We begin with a helical minibinder of 63 residues, set against glutaredoxin C4 from Mesangiospermae, the flowering plants.

Here is the target, possibly just one domain of the protein: MKMLRWSMFITLTLLTVLPFLFENGTEASNSASAFVQNAIYSNRITIFSKSYCPYCLRAKRVFVELNEQPFVIELDLRDDGYQIQGVLLDLIGRRTVPQVFVYGKHIGGSDDLSAAVQSGELQKLLKSS

And here is the starting design: MSEEEREIRRIKLEIHLRRLRESREEVREMYENGDGSREQFEADDRYYASRINMAKAQLRALD

Structure prediction before any mutation:
């Protein structure tokens, strides 16, 4: 009885502070943030994309031509695409597509990917398994 | 499929078709402005042409 009440007071204090930090809007943002983190760190190559974007098509083709299969997130085909773009803005300062990650490292957009291919840095990074 | 569901699906396909046509125009403009090789432009143009034909066929199937 006494130990349960003492433990309950401690947990209630933590629970009352934590909910104030995680409002309903924060919960939706946390879900999108968790998805983005998992997409970036659970995959060798992740591309945040829109299905009709020509620069996104170019980015995908770079990896296909290197015999790589990127994990592609088509933001325009997802109900939470807007929230995901908001997470990207907070994480990397950009909400434009494409955005390319390799082994969790942010390569950047279309121009940055092209530069990484031209310099050989992309190919070097892909070999560091 | 209800009539309402079919009409929603038609609207989504029409929006998608418009976006594909806009992207095909953008690919041509990119090439005309010196962005990318001729081979890259031709491959991208074929890709969007194929996607446009698929969307048009899907629209016809709703009639």
């Amino acid at each position: 009885m006494k130990m349960l009440r003492w433990s309950m007071f401690i947990t209630l204090t933590l629970l009352t502070v934590l909910p104030f930090l995680f409002e309903n809007g924060t919960e939706a943002s946390n879900s999108a943030s968790a998805f983005v983190q998992n997409a970036i760190y659970s995959n060798r190559i992740t591309i945040f994309s829109k299905s009709y974007c020509p620069y996104c098509l170019r980015a995908k083709r770079v990896f296909v031509e290197l015999n790589e299969q990127p994990f592609v997130i088509e933001l325009d085909l997802r109900d939470d695409g807007y929230q995901i773009q908001g997470v990207l803005l907070d994480l990397i300062g950009r909400r434009t597509v494409p955005q390319v990650f390799v082994y969790g490292k942010h390569i950047g957009g279309s121009d940055d990917l092209s530069a990484a291919v031209q310099s050989g840095e992309l190919q070097k990074l892909l070999k560091s398994s | 499929m209800s009539e309402e569901e079919r009409e929603i699906r038609r609207i989504k396909l029409e929006i998608h078709l418009r976006r594909l046509r806009e992207s095909r125009e953008e690919v041509r403009e990119m090439y005309e402005n010196g962005d990318g090789s001729r081979e890259q432009f031709e491959a991208d143009d074929r890709y969007y042409a194929s996607r446009i034909n698929m969307a048009k066929a899907q629209l016809r199937a709703l009639d």

All the structures and outcomes are computational: each verdict comes from a predicted model of the interface, with no experiment behind it.

The binder lays two helices against the beginning of a target helix and the loop leading into it. From binder helix 1, R19 rests against target Y52, S23 hydrogen bonds to the Y52 backbone, and S23, E26, V27 and M30 surround target P54. In the binder's connecting loop, D35 hydrogen bonds to target Y55 and pairs with target R58. Helix 2 brings Q40, D44, Y47 and Y48, which between them cover Y52, P54, L57, R58 and R61 of the target.

Each step applies one or two mutations to the best design so far, which we will call the incumbent.

Our first step combines S23N in helix 1 with D35E in the loop, and the modelled interface deteriorates sharply. The variant cannot be placed reliably, so we have only the old contacts to go on. Both mutations lengthen a side chain that was hydrogen bonding to the target, S23 to the backbone of Y52 and D35 to Y55. Either could be out of register now. We keep the starting design.

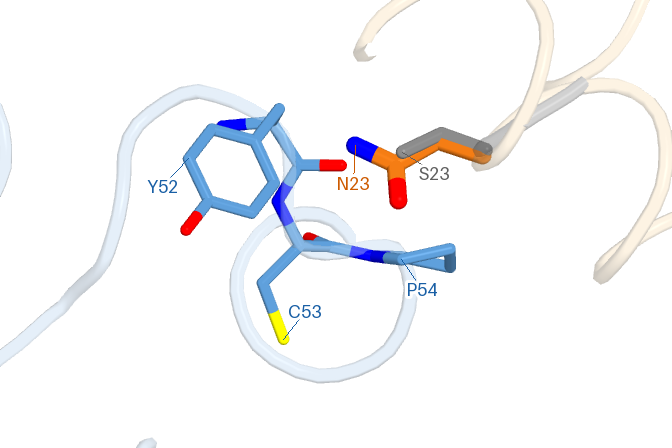
S23N near target Y52, C53 and P54, with the variant laid onto the earlier design's pose; in close-ups the old side chain is gray, the new one orange and the target's residues blue. Throughout, dashed lines are the polar contacts of just the one model drawn; the text counts only contacts that most of the models share.

Next come M30Q in helix 1 and A43Q in helix 2. The predicted effect is negative. Q43 reaches target R61, which alanine only grazed, and Q30 hydrogen bonds to target R58. But the methionine's nonpolar contact with target P54 and Y55 is gone, and binder D35 loses its hydrogen bonds to Y55 and R58. The new polar contacts apparently do not repay those losses.

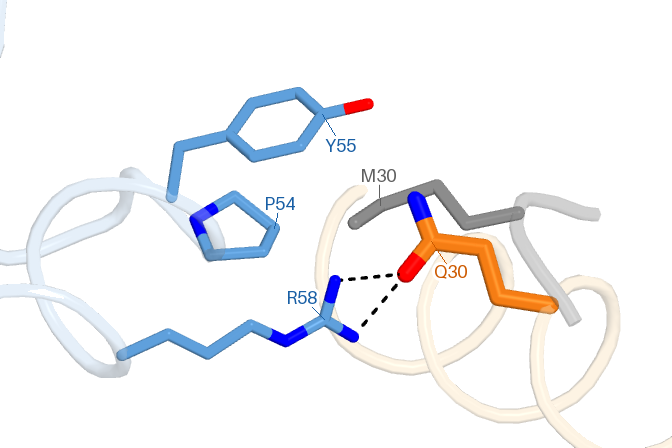
M30Q with target P54, Y55 and R58.

Now take A43L alone, which is predicted to boost binding. Where alanine hardly reached target R61, leucine lies against it. An arginine has a stretch of hydrocarbon beneath its charged tip, so a nonpolar neighbour can suit it well, and leucine probably fills space that was empty. This design becomes the incumbent.

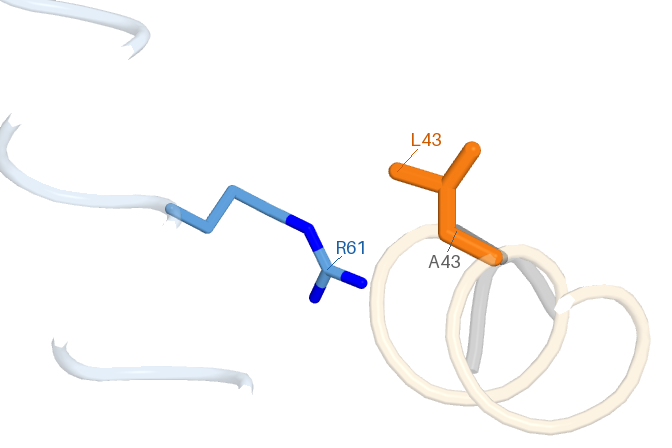
A43L beside target R61.

With R19S in helix 1 and Y47K in helix 2, the design comes out far behind in the prediction. No dependable binding geometry emerges. R19 had been leaning on target Y52, and serine is probably too short to do that. Y47 had covered target L57, and lysine replaces its ring with a positive charge, near a helix already rich in arginine. We cannot apportion the damage.

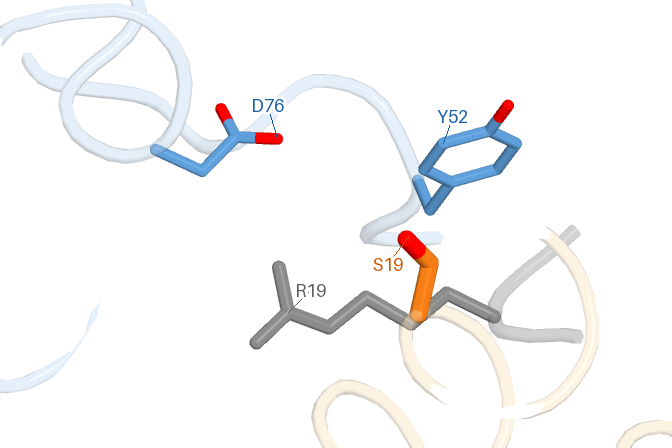
R19S with target Y52 and D76.

The following step pairs E26Q in helix 1 with Y48F in helix 2, and the modelled interface improves. Q26 touches target P54 just as the glutamate did, without the charge. F48 gives up the tyrosine's hydrogen bonds to the backbone of target Y52 and C53, but keeps its ring against Y52, P54 and L57. So the hydroxyl seems dispensable, although we cannot say which mutation brings the gain. Both go into the incumbent.

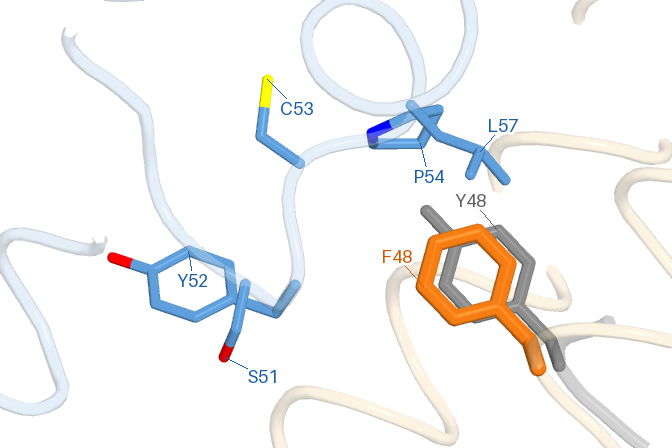
Y48F among target S51, Y52, C53, P54 and L57.

S23L, by itself in helix 1, is predicted to diminish binding severely. The model no longer settles on a trustworthy arrangement. Serine tucked against target P54 while bonding to the backbone of Y52. Leucine cannot make that bond and needs much more room, which suggests a tight spot made for a small polar side chain.

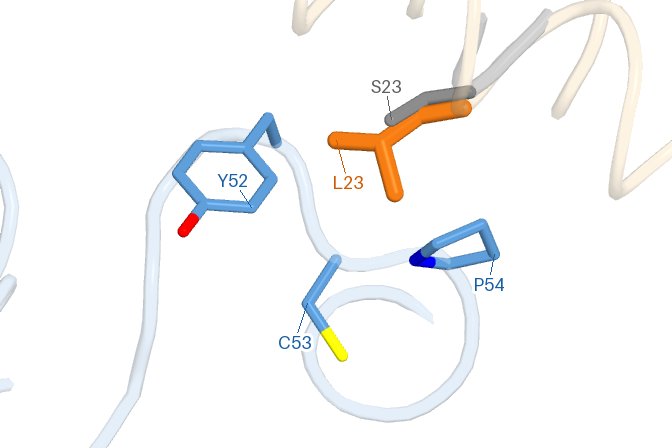
S23L near target Y52, C53 and P54, with the variant laid onto the earlier design's pose.

Then we have H16A in helix 1 together with D35E in the loop, and the prediction is essentially unchanged. H16 only brushed target S51, D76 and L77, so alanine has little to lose. E35 retains the hydrogen bonds to target Y55 and R58, though the salt bridge goes and binder S23 and Q40 lose some packing. Since glutamate is tolerated here, S23N becomes the likelier cause of our first result. The incumbent stays.

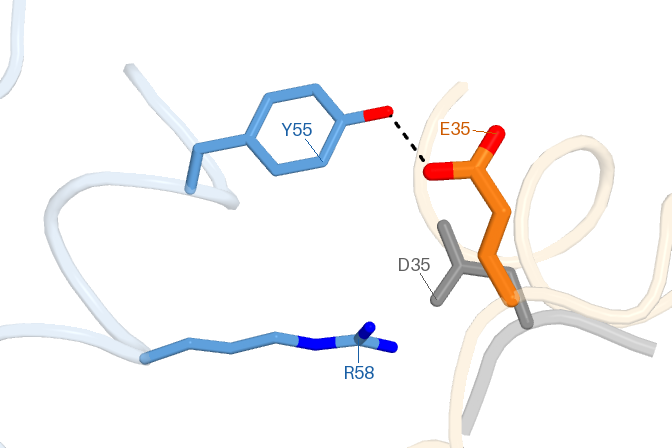
D35E with target Y55 and R58.

For R19G and S23E, both in helix 1, the predicted effect is strongly negative. There is no credible placement to inspect. Glycine removes the side chain that met target Y52, and it tends to destabilize helices. Glutamate puts bulk and charge where serine approached the target backbone, and it has no hydroxyl to donate. Either might be enough.

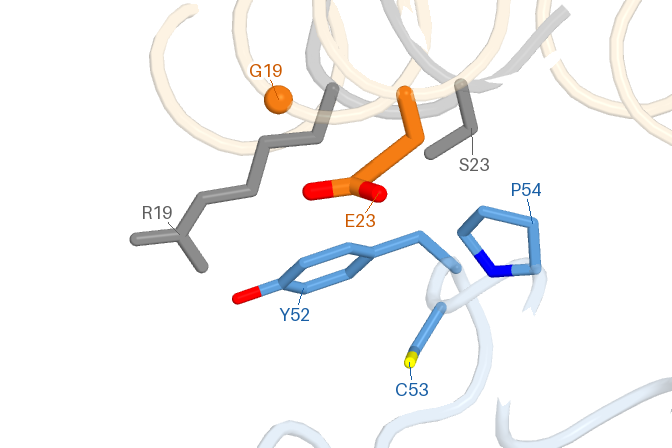
S23E and R19G near target Y52, C53 and P54.

Q40E, in helix 2, leaves the modelled interface about level. You might expect an acid to do well beside target R58 and R61. But where glutamine rested against R58, glutamate makes only glancing contact with either arginine and forms no salt bridge. A complementary charge nearby does not seem to be enough, and we keep Q40.

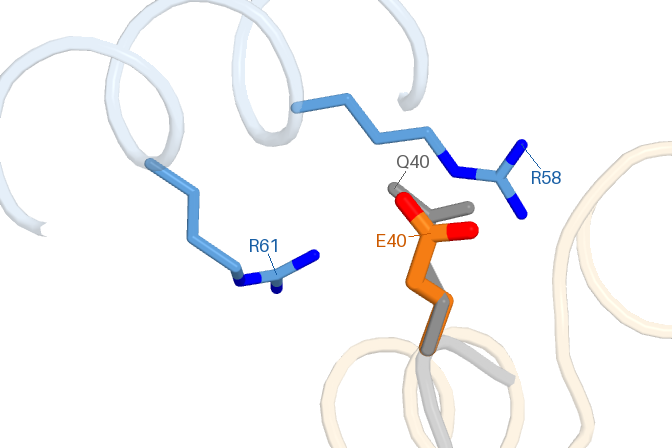
Q40E beside target R58 and R61.

Let us put methionine into each helix, with S23M and L43M. This design falls a long way behind in the prediction. M43 still lies along target R61, much as leucine did. M23 touches target Y52, but has lost both the backbone hydrogen bond and the contact with P54. Position 23 is the natural suspect, given what leucine alone did there.

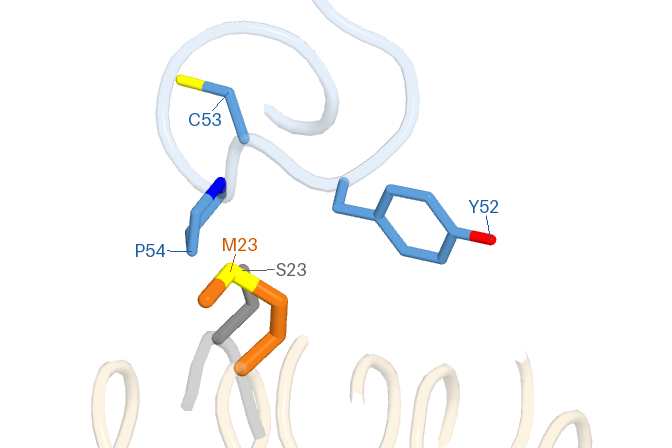
S23M with target Y52, C53 and P54.

The mutation Q26Y in helix 1 has a neutral predicted effect. The tyrosine keeps the contact with target P54, reaches on to Y55 and hydrogen bonds to it, while binder Y47 and R51 gain hydrogen bonds to target S51. Meanwhile binder M30 loses P54 and Y55, and D35 loses its bond to Y55. The ring seems to take over work its neighbours were already doing. Q26 remains.

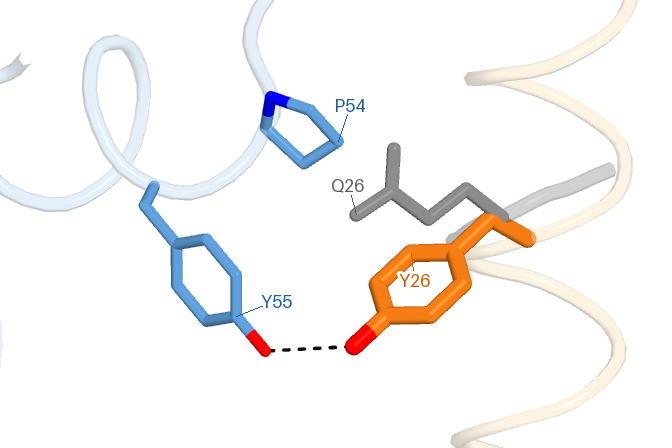
Q26Y with target P54 and Y55.

When we make M30I in helix 1 and Y47D in helix 2, the modelled interface deteriorates badly. Methionine spanned target P54, Y55 and R58, whereas the shorter, branched isoleucine reaches only Y55. D47 still touches target L57, but offers a charge to a hydrophobic side chain that had a ring for a partner. Binder R51 also ends up close to target K60, positive against positive. Any of these could contribute.

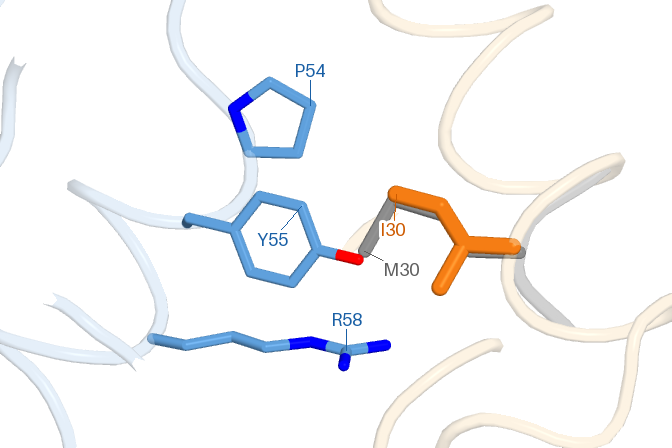
M30I with target P54, Y55 and R58.

Staying in helix 2, we try Y47H with R51Q, and the pair comes out ahead in the prediction. H47 keeps a ring against target L57. Binder Q51 has no persistent contact, so the arginine's hydrogen bond to the backbone of target S51 is lost. The contacts do not explain the gain. Perhaps it helps to remove a positive charge near a basic surface, but neither mutation is tested alone. We carry both forward.

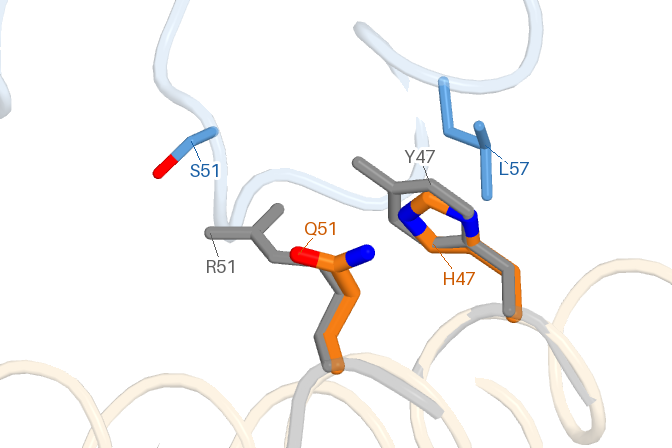
Y47H and R51Q with target S51 and L57.

E39R, also in helix 2, makes no appreciable difference to predicted binding. The glutamate had no lasting partner, and the arginine finds a salt bridge with target E65. That pairing lies at the edge of the site, where water probably competes well for both charges. The incumbent is unchanged.

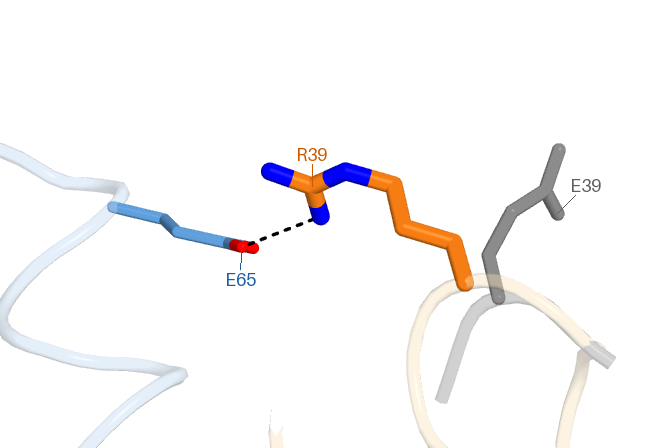
E39R with target E65.

Back in the loop, D35F is predicted to diminish binding. Aspartate touched and hydrogen bonded to target Y55, and held R58 through both a salt bridge and a backbone hydrogen bond. Phenylalanine keeps none of this, and binder M30 slips off target P54. The position appears to need a polar partner for those residues, which a hydrophobic ring cannot be.

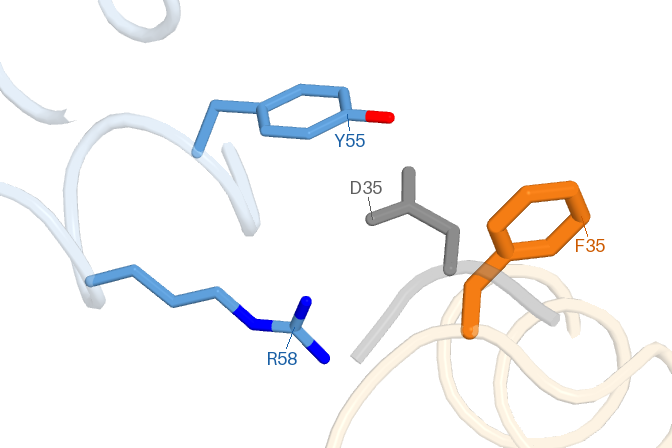
D35F with target Y55 and R58.

With H16Y and R19M in helix 1, the modelled interface holds steady. Y16 goes beyond the histidine's faint contacts, hydrogen bonding to target S51 and leaning on Y52. M19 meets Y52 as arginine did, which hints that reach matters more than charge at this position, though the new tyrosine could be compensating. Neither mutation is retained.

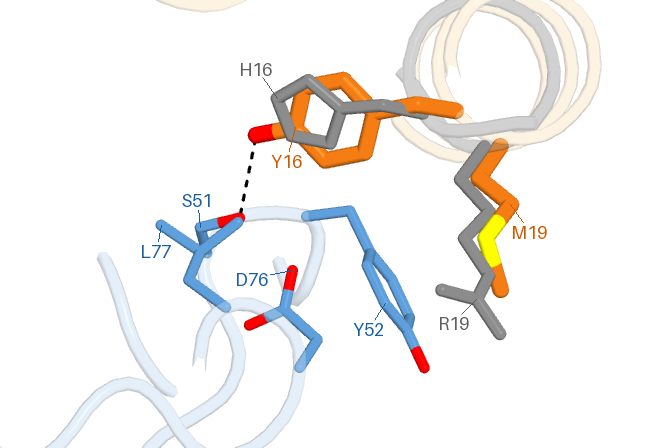
H16Y and R19M with target S51, Y52, D76 and L77.

Now consider Q40D and F48H in helix 2. Their predicted effect is negative. D40 trades the glutamine's contact with target R58 for a salt bridge to R61, and binder D44 loses its own bridge to R58. H48 hydrogen bonds to the backbone of target Y52, but gives up the phenylalanine's packing against Y52, P54 and L57. That lost nonpolar contact is a plausible cause, with the rearranged charges possibly adding to it.

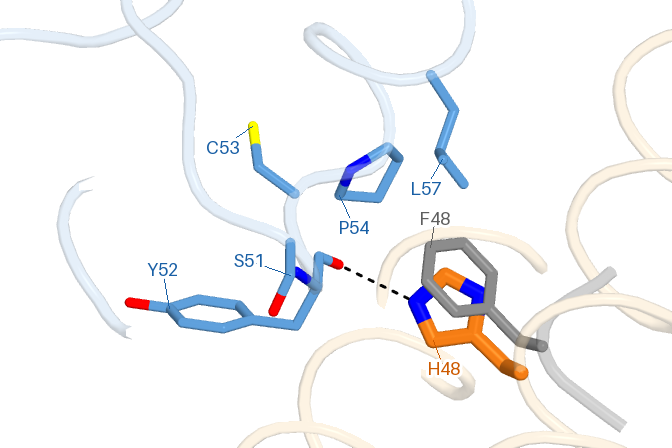
F48H among target S51, Y52, C53, P54 and L57.

M30W in helix 1 and L43E in helix 2 leave the design behind in the prediction. Tryptophan covers target P54, Y55 and R58, but binder V27 loses P54 and D35 loses its hydrogen bonds to Y55 and R58, as though the big ring crowds them. E43 hardly meets target R61, despite the opposite charge, so the leucine's contact is forfeited too.

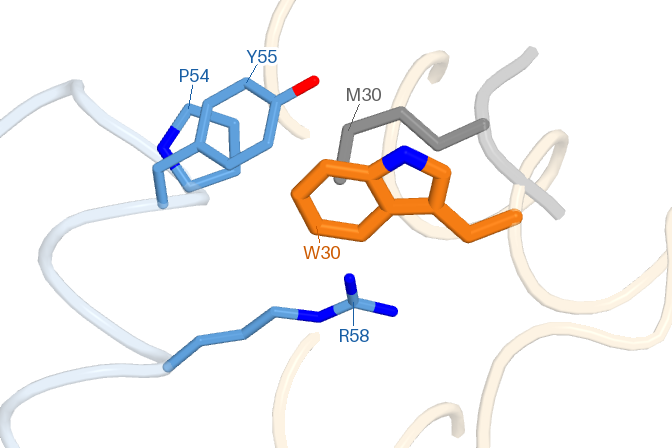
M30W with target P54, Y55 and R58.

We turn to R19H in helix 1 and D35S in the loop, and the modelled interface deteriorates. H19 preserves the contact with target Y52. S35, short and uncharged, only skims target R58 and no longer bonds to Y55, while binder M30 again loses P54. The resemblance to D35F points toward the loop mutation, without clearing R19H.

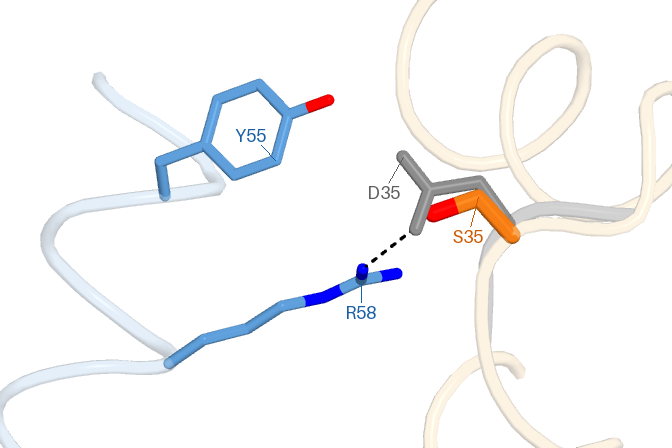
D35S with target Y55 and R58.

The best design overall therefore carries E26Q, A43L, Y47H, Y48F and R51Q. It comes out far ahead of the start in the prediction, and its interface is modelled with confidence.

Its sequence is: MSEEEREIRRIKLEIHLRRLRESREQVREMYENGDGSREQFELDDRHFASQINMAKAQLRALD

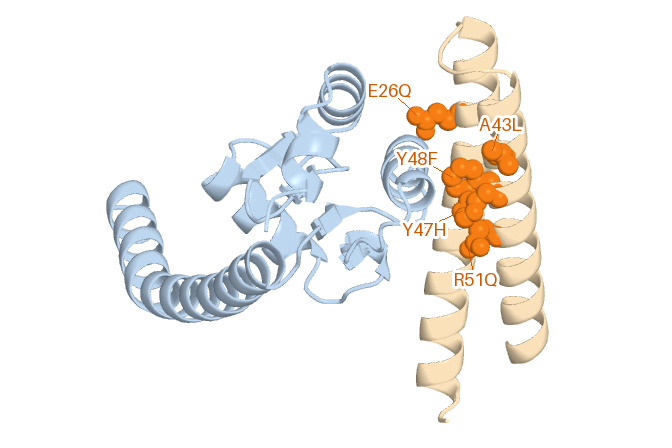
The whole final complex, with the target pale blue, the binder pale orange and the side chains that differ from the start as orange spheres.

So what does this target want from a binder? The predictions favor close coverage of its Y52, P54 and L57, with polar anchors on either side. One anchor is a small serine at binder position 23, bonded to the backbone of Y52; every variant with something larger there falls far behind. The other is an acid at 35, facing target Y55 and R58, where glutamate is tolerated but variants with phenylalanine or serine lose ground. Binder D44 stays throughout, pairing with the target's arginines.

Around those anchors, the predictions favor phenylalanine at binder position 48, leucine at 43 against target R61, and flexible methionine at 30, alongside V27 over target P54. They also favor a ring at 47 over a charged side chain, enough length at 19 to reach target Y52, and neutral glutamines at 26 and 51. Of these preferences, only the leucine rests on a mutation made alone.

What they discourage is crowding position 23, disturbing the loop's hold on the target, or trading nonpolar packing for an extra hydrogen bond or salt bridge. New contacts at the rim, from binder positions 16 and 39, bring no predicted gain.